Redesigning a minibinder for ArsR

The target is the bacterial regulatory protein ArsR: MKEDAYEMYASIFKALAHPKRIMIVELLSKYGELCVCSIAQKLNIDQPSVSKHLNILKNAGIVRSEKKGLTVNYKLQTPCILNSLKCAANIIKEDLKGKFSLSTEIDFEIDEQKIREGD

The starting binder is: GAEEGKRYIKREMRKFLKELKKAGVPGADKVIATMEEAAEEIDPSNPKDVIEVIALAKAFVLLMIEKAKSQ

A model of the two together, with the target as the first chain:
Amino acid sequence: MKEDAYEMYASIFKALAHPKRIMIVELLSKYGELCVCSIAQKLNIDQPSVSKHLNILKNAGIVRSEKKGLTVNYKLQTPCILNSLKCAANIIKEDLKGKFSLSTEIDFEIDEQKIREGD
Amino acid sequence: GAEEGKRYIKREMRKFLKELKKAGVPGADKVIATMEEAAEEIDPSNPKDVIEVIALAKAFVLLMIEKAKSQ
Repeated sequence: MKEDAYEMYASIFKALAHPKRIMIVELLSKYGELCVCSIAQKLNIDQPSVSKHLNILKNAGIVRSEKKGLTVNYKLQTPCILNSLKCAANIIKEDLKGKFSLSTEIDFEIDEQKIREGD
Repeated sequence: GAEEGKRYIKREMRKFLKELKKAGVPGADKVIATMEEAAEEIDPSNPKDVIEVIALAKAFVLLMIEKAKSQ
């Protein structure tokens, strides 16, 4: 049934809905494959935290691990689809930032109301 | 603050549920419940994180709607 595909999308969203995990996926998209130590160094966070996030991503089928000699490297399982979703999300994110900057009914603290710092 | 961020997330998820149901996406209630649960891990007082999670959720909702339309 096609119901399973939609539940799979929701499960992928669940695994990605964390700032650190989004950053890990972006790094793996950029570099292809990385070990835990490289990811930790690039994100300036501890290796146990990176390992925990990678396990969450691996259990959701987003990344896979490969043993290369004495190290374990991680890479995206299906990079094309994930990159397309992140690209769409980035476009939507920029649109939402613009709307909040127009002094809408929602009062979030987004960089002094007139932010341009969505670097 | 935090209560405003939580309220915004709930409101957007309810809108997403209506759109999924309108498009005939099977299991829309369960899909949105899963997405709401995942969003609970976001700091609702952090506007950047709130915007990012809602943008990601909307990207997934649009994908699901397009898939349902192509059936």

All structures here are computed, and every verdict on binding is a prediction from those models, not a measurement.

What happens with Leu56→Phe in the binder's third helix, where leucine rests against the target's Phe13 and Leu16? Compared with the template, meaning the best design so far, the replacement is predicted to be very harmful. The mutant has no reliable bound arrangement, perhaps because a rigid ring cannot fit where leucine did.

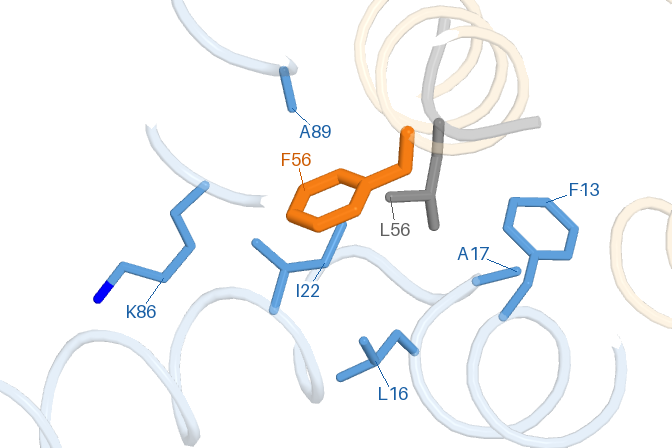
Leu56→Phe near target Phe13 and Leu16, with the old side chain gray, the new one orange and target residues blue. Here and below, any dashes link polar atoms that lie close in one sampled model; the text goes by what most predictions agree on, which may be fewer bonds.

How does Glu52→Asp fare, shortening a side chain that lies against the target's Ile22 and Lys93? The prediction is that it is harmless. Aspartate leaves Ile22 and forms a salt bridge with Lys93, apparently an even trade. The template stays.

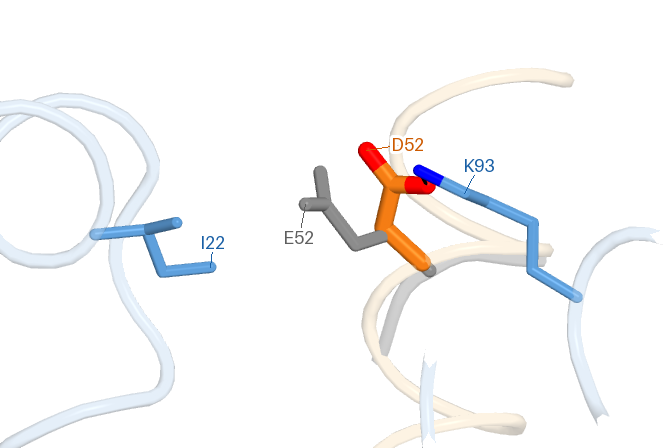
Glu52→Asp with target Ile22 and Lys93.

What about Glu41→Asp in the second helix, where glutamate only grazes the target's His18? This is also predicted to be harmless, and is not kept. Aspartate makes no lasting contact, but there was probably little to lose in this template.

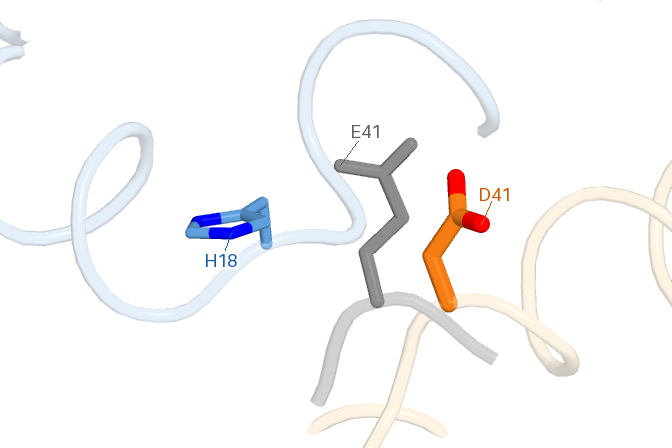
Glu41→Asp with target His18.

What follows from Thr34→Asp, where threonine sits against the target's Ala10? The replacement is predicted to be harmful. Aspartate does not engage the target, and the binder's Lys30, Val31 and Glu37 lose contacts, including Glu37's salt bridge to target Lys14. A carboxylate is probably a poor partner for alanine's methyl group.

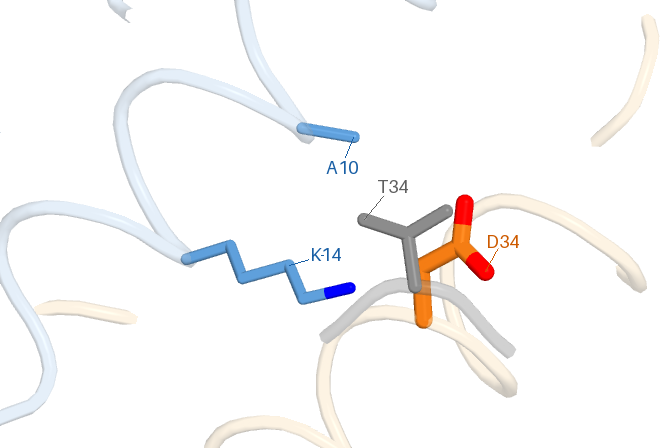
Thr34→Asp with target Ala10 and Lys14.

What does Phe60→Tyr do to a ring surrounded by the target's Tyr9, Ile12, Phe13, Leu16 and Leu85? The added hydroxyl is predicted to be helpful, and this mutant becomes the template. The binder shifts, and tyrosine keeps Tyr9, Ile12 and Phe13 while exchanging the leucines for a hydrogen bond to target Ser84. The site seems to suit an aromatic ring with a polar tip, though the shift may contribute too.

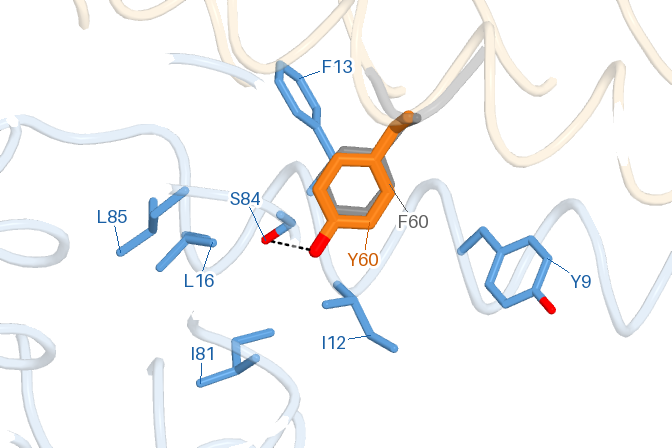
Phe60→Tyr with target Tyr9, Ile12, Phe13 and Ser84.

What is the effect of Tyr8→Arg in the first helix, where tyrosine now just brushes the target's Leu96? It is predicted to be very harmful, leaving no dependable model of the complex. So light a contact does not explain this; tyrosine may support the binder's own fold.

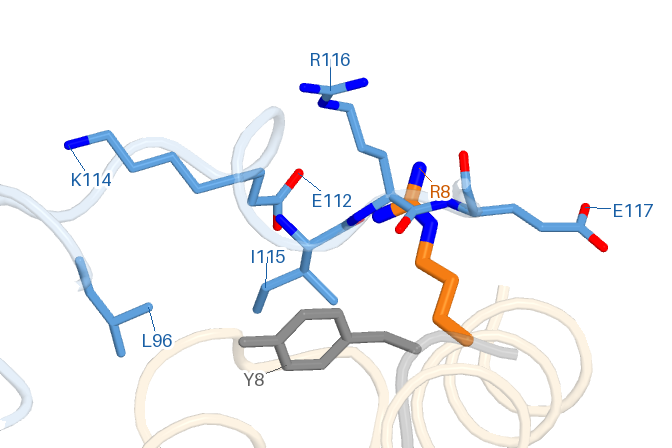
Tyr8→Arg overlaid on the template's pose, with target Leu96.

How does Lys48→Leu turn out, given that lysine scarcely reaches the target's Phe108? Here too the replacement is predicted to be very harmful, and the mutant cannot be placed with confidence. The contacts offer no clear reason.

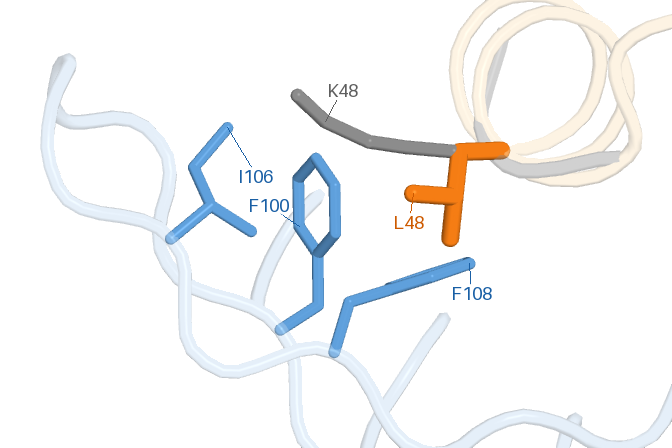
Lys48→Leu overlaid on the template's pose, with target Phe100 and Phe108.

What comes of Ala57→Gly, which removes a methyl group lying against the target's Phe13? Small as it is, the change is predicted to be very harmful. Glycine hardly reaches Phe13, and the binder's Val53 loses that ring as well, while its Ile42 leaves target Pro19. Glycine probably both opens a gap and loosens the helix.

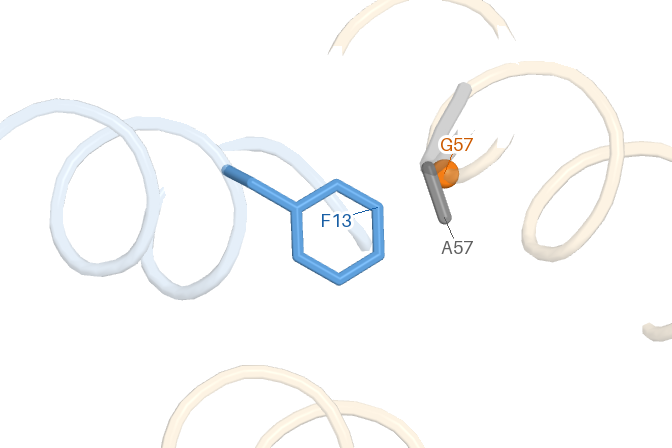
Ala57→Gly with target Phe13.

What happens when Lys67→Glu reverses the charge of a residue lying along the target's Tyr6 and Tyr9? The reversal is predicted to be very harmful, and no convincing complex emerges. Glutamate has less hydrocarbon to lay against the rings, and its charge may be unwelcome near the target's acidic Glu3 and Glu7.

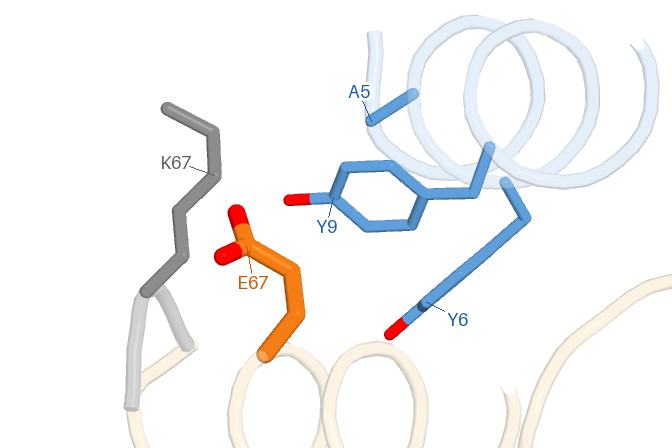
Lys67→Glu with target Ala5, Tyr6 and Tyr9.

How does the binder respond to Ala55→Leu, where alanine meets the target's Ala88, Ile91 and Ile92? This mutant's replacement is predicted to be very harmful. Its position on the target becomes uncertain, probably because the helices approach too closely for leucine, however well it matches their nonpolar character.

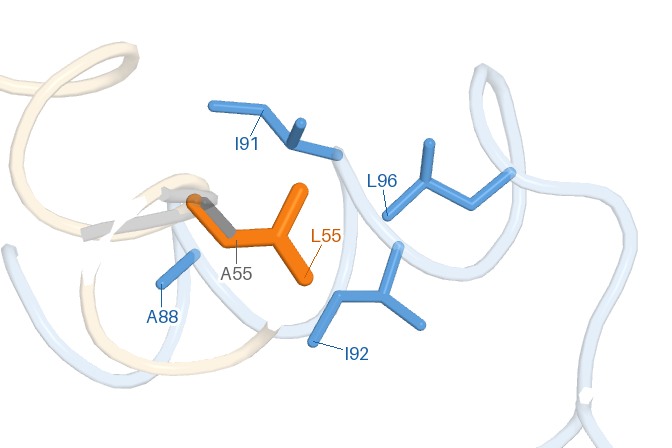
Ala55→Leu overlaid on the template's pose, with target Ala88, Ile91 and Ile92.

What does Ala68→His do at a position whose backbone hydrogen-bonds to the target's Tyr6? It is predicted to be harmless, so the template stands. Histidine both hydrogen-bonds to Tyr6 and leans on it, but the binder's Lys67 loses that ring, which may cancel any gain.

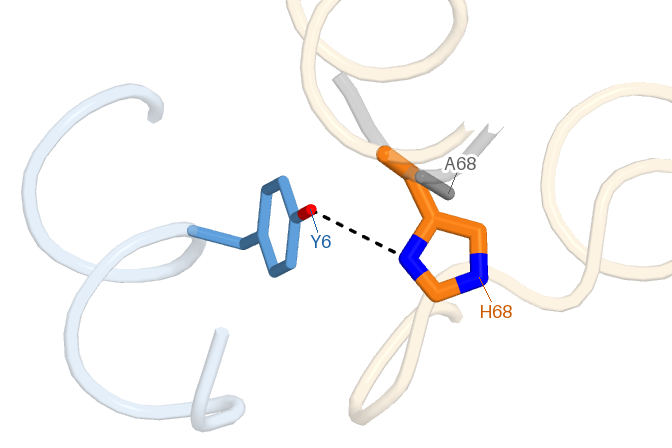
Ala68→His with target Tyr6.

What results from Val53→Phe, where valine touches the target's Phe13? The larger side chain is predicted to be helpful, and the mutant is the new template. Phenylalanine keeps Phe13 and extends to target Ala17. Covering this nonpolar patch appears to outweigh losses elsewhere, such as the contact between binder Ala38 and Phe13.

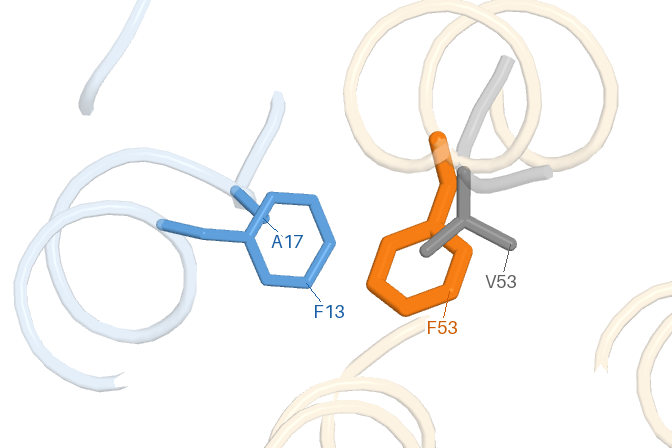
Val53→Phe with target Phe13 and Ala17.

What about Glu4→Gln, at a residue with no persistent target contact? Removing the charge is predicted to be harmless, and the template is unchanged. Glutamine reaches Ile115 in the target's tail, a peripheral contact that seems to add little.

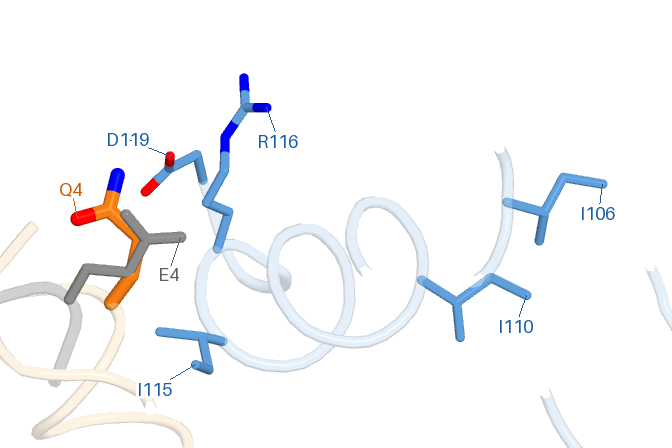
Glu4→Gln with target Ile115.

How does Tyr60→Leu fare, where tyrosine contacts the target's Tyr9, Ile12 and Phe13 and hydrogen-bonds to Ser84? It is predicted to be very harmful. Leucine retains only Tyr9 and Phe13, and the binder shifts, bringing its Glu52 close to the like-charged target Glu26. Leucine probably lacks the reach and flat face of either aromatic residue, as well as tyrosine's hydroxyl.

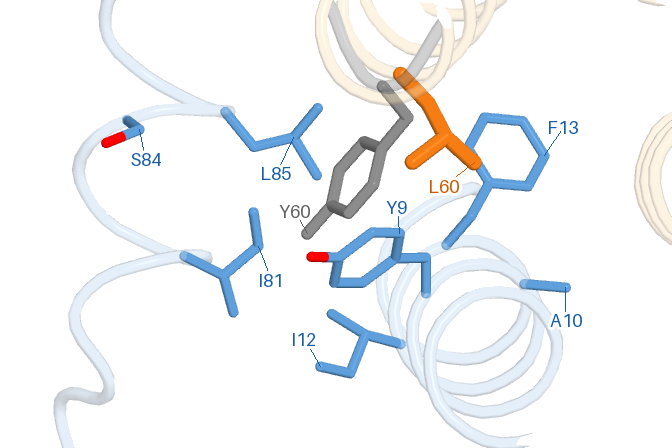
Tyr60→Leu with target Tyr9, Ile12, Phe13 and Ser84.

What is the effect of Glu52→Val, now that glutamate merely skims the target's Ile92? This replacement is predicted to be helpful and joins the template. Valine only lightly touches target Ile22 and Ile92, while binder Met35 gains target Ala10 and Val31 loses it. These contacts explain little, but since aspartate earlier made no difference, the benefit may come from removing a charge beside nonpolar residues.

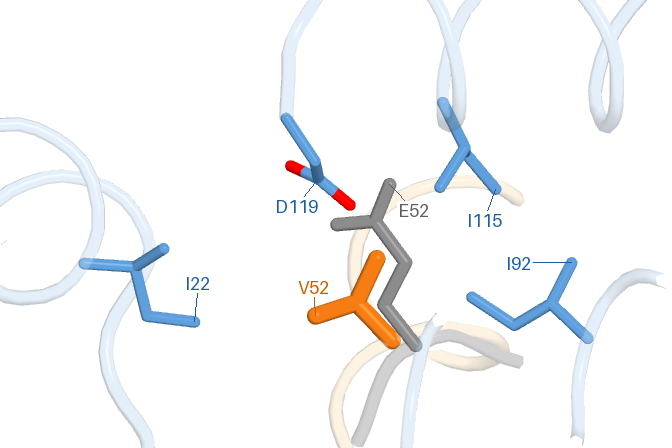
Glu52→Val with target Ile22 and Ile92.

What happens with Met64→Leu, where methionine spans the target's Tyr6, Tyr9 and Ala10? The swap is predicted to be harmful. Leucine keeps the tyrosines but misses Ala10, and the binder's Met35 and Tyr60 lose Ala10 and Tyr9, respectively. Methionine's longer, flexible chain probably follows this surface better.

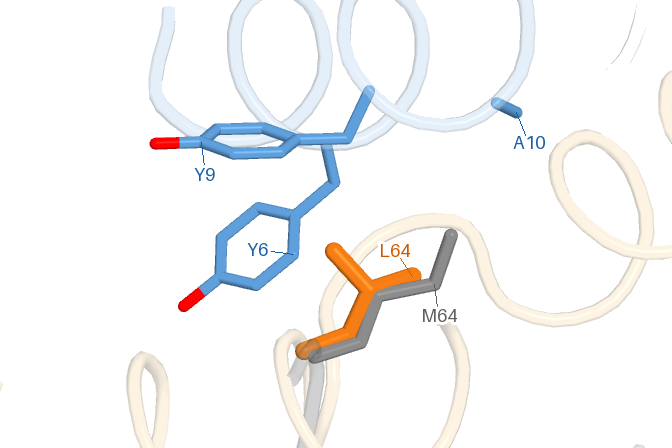
Met64→Leu with target Tyr6, Tyr9 and Ala10.

What does Phe53→Leu do, where the ring covers the target's Phe13 and Ala17? Although the position stays nonpolar, the change is predicted to be very harmful, with no trustworthy placement of the binder. Shape may matter more than greasiness, since valine supported a complex earlier and phenylalanine improved on it.

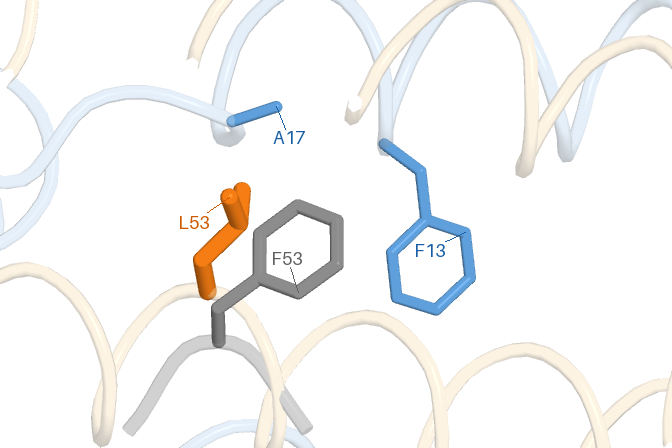
Phe53→Leu with target Phe13 and Ala17.

How does Lys67→Ile turn out, at the residue lying along the target's Tyr6 and Tyr9? The prediction is a harmless change, which is not adopted. Isoleucine keeps both rings and adds target Met1, though binder Tyr60 loses Tyr9. Taken with the glutamate mutant, this suggests that the position needs hydrocarbon surface more than positive charge.

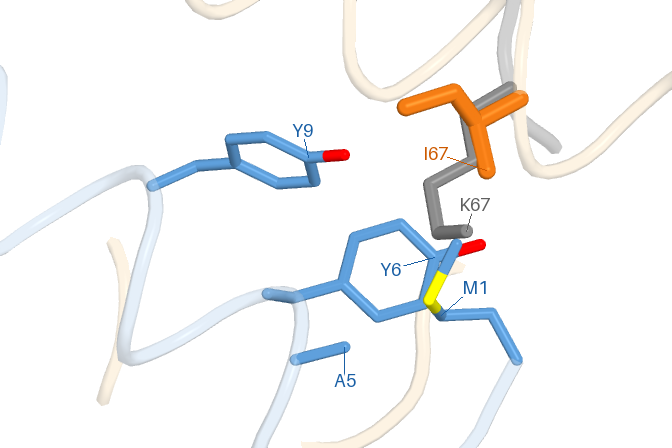
Lys67→Ile with target Met1, Tyr6 and Tyr9.

What follows from Glu41→Tyr, when glutamate now rests on the target's His18 and forms a salt bridge with Arg21? Tyrosine is predicted to be very harmful, and the mutant yields no credible complex. Aspartate was tolerated in an earlier template without that bridge, so the trouble may be the ring's bulk as much as the lost charge.

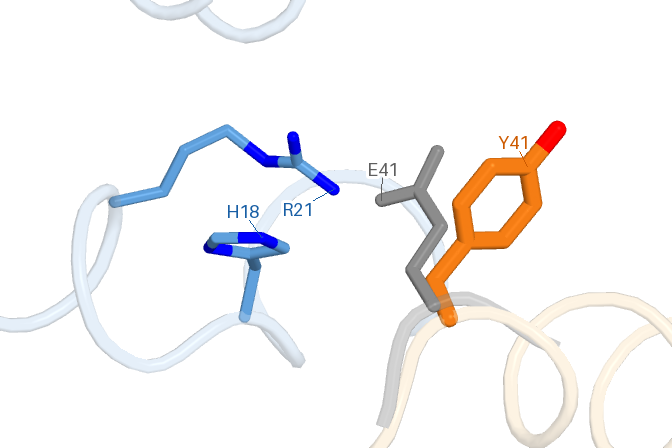
Glu41→Tyr overlaid on the template's pose, with target His18 and Arg21.

The best design carries Phe60→Tyr, Val53→Phe and Glu52→Val, and is predicted to bind far better than the starting one: GAEEGKRYIKREMRKFLKELKKAGVPGADKVIATMEEAAEEIDPSNPKDVIVFIALAKAYVLLMIEKAKSQ

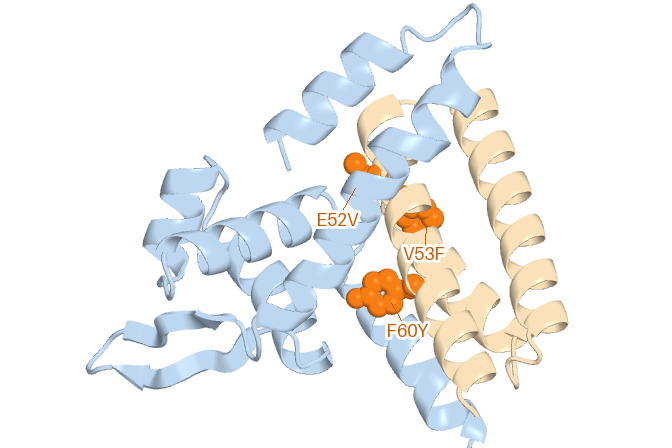
The final complex, with the target pale blue, the binder pale orange and the side chains that differ from the start as orange spheres.

The predictions favor a binder whose third helix closely fits the nonpolar surface around the target's Phe13. They favor aromatic rings at binder positions 53 and 60, with phenylalanine covering target Phe13 and Ala17 and tyrosine reaching target Ser84. Between them, the binder does best with leucine at 56 and alanine at 55 and 57, and valine is preferred to an acid at 52. Toward the target's Tyr6, Tyr9 and Ala10, the models favor methionine at 64, lysine or isoleucine at 67 and threonine at 34. Salt bridges border this core, joining binder Lys30, Glu37, Glu41 and Lys58 to target Glu7, Lys14, Arg21 and Asp95, respectively.

The models argue against extra bulk at binder positions 41, 55 and 56, glycine at 57, leucine at 53, 60 or 64, and acids at 34 or 67. They also favor keeping the binder's Tyr8 and Lys48, whose importance their modest contacts do not explain.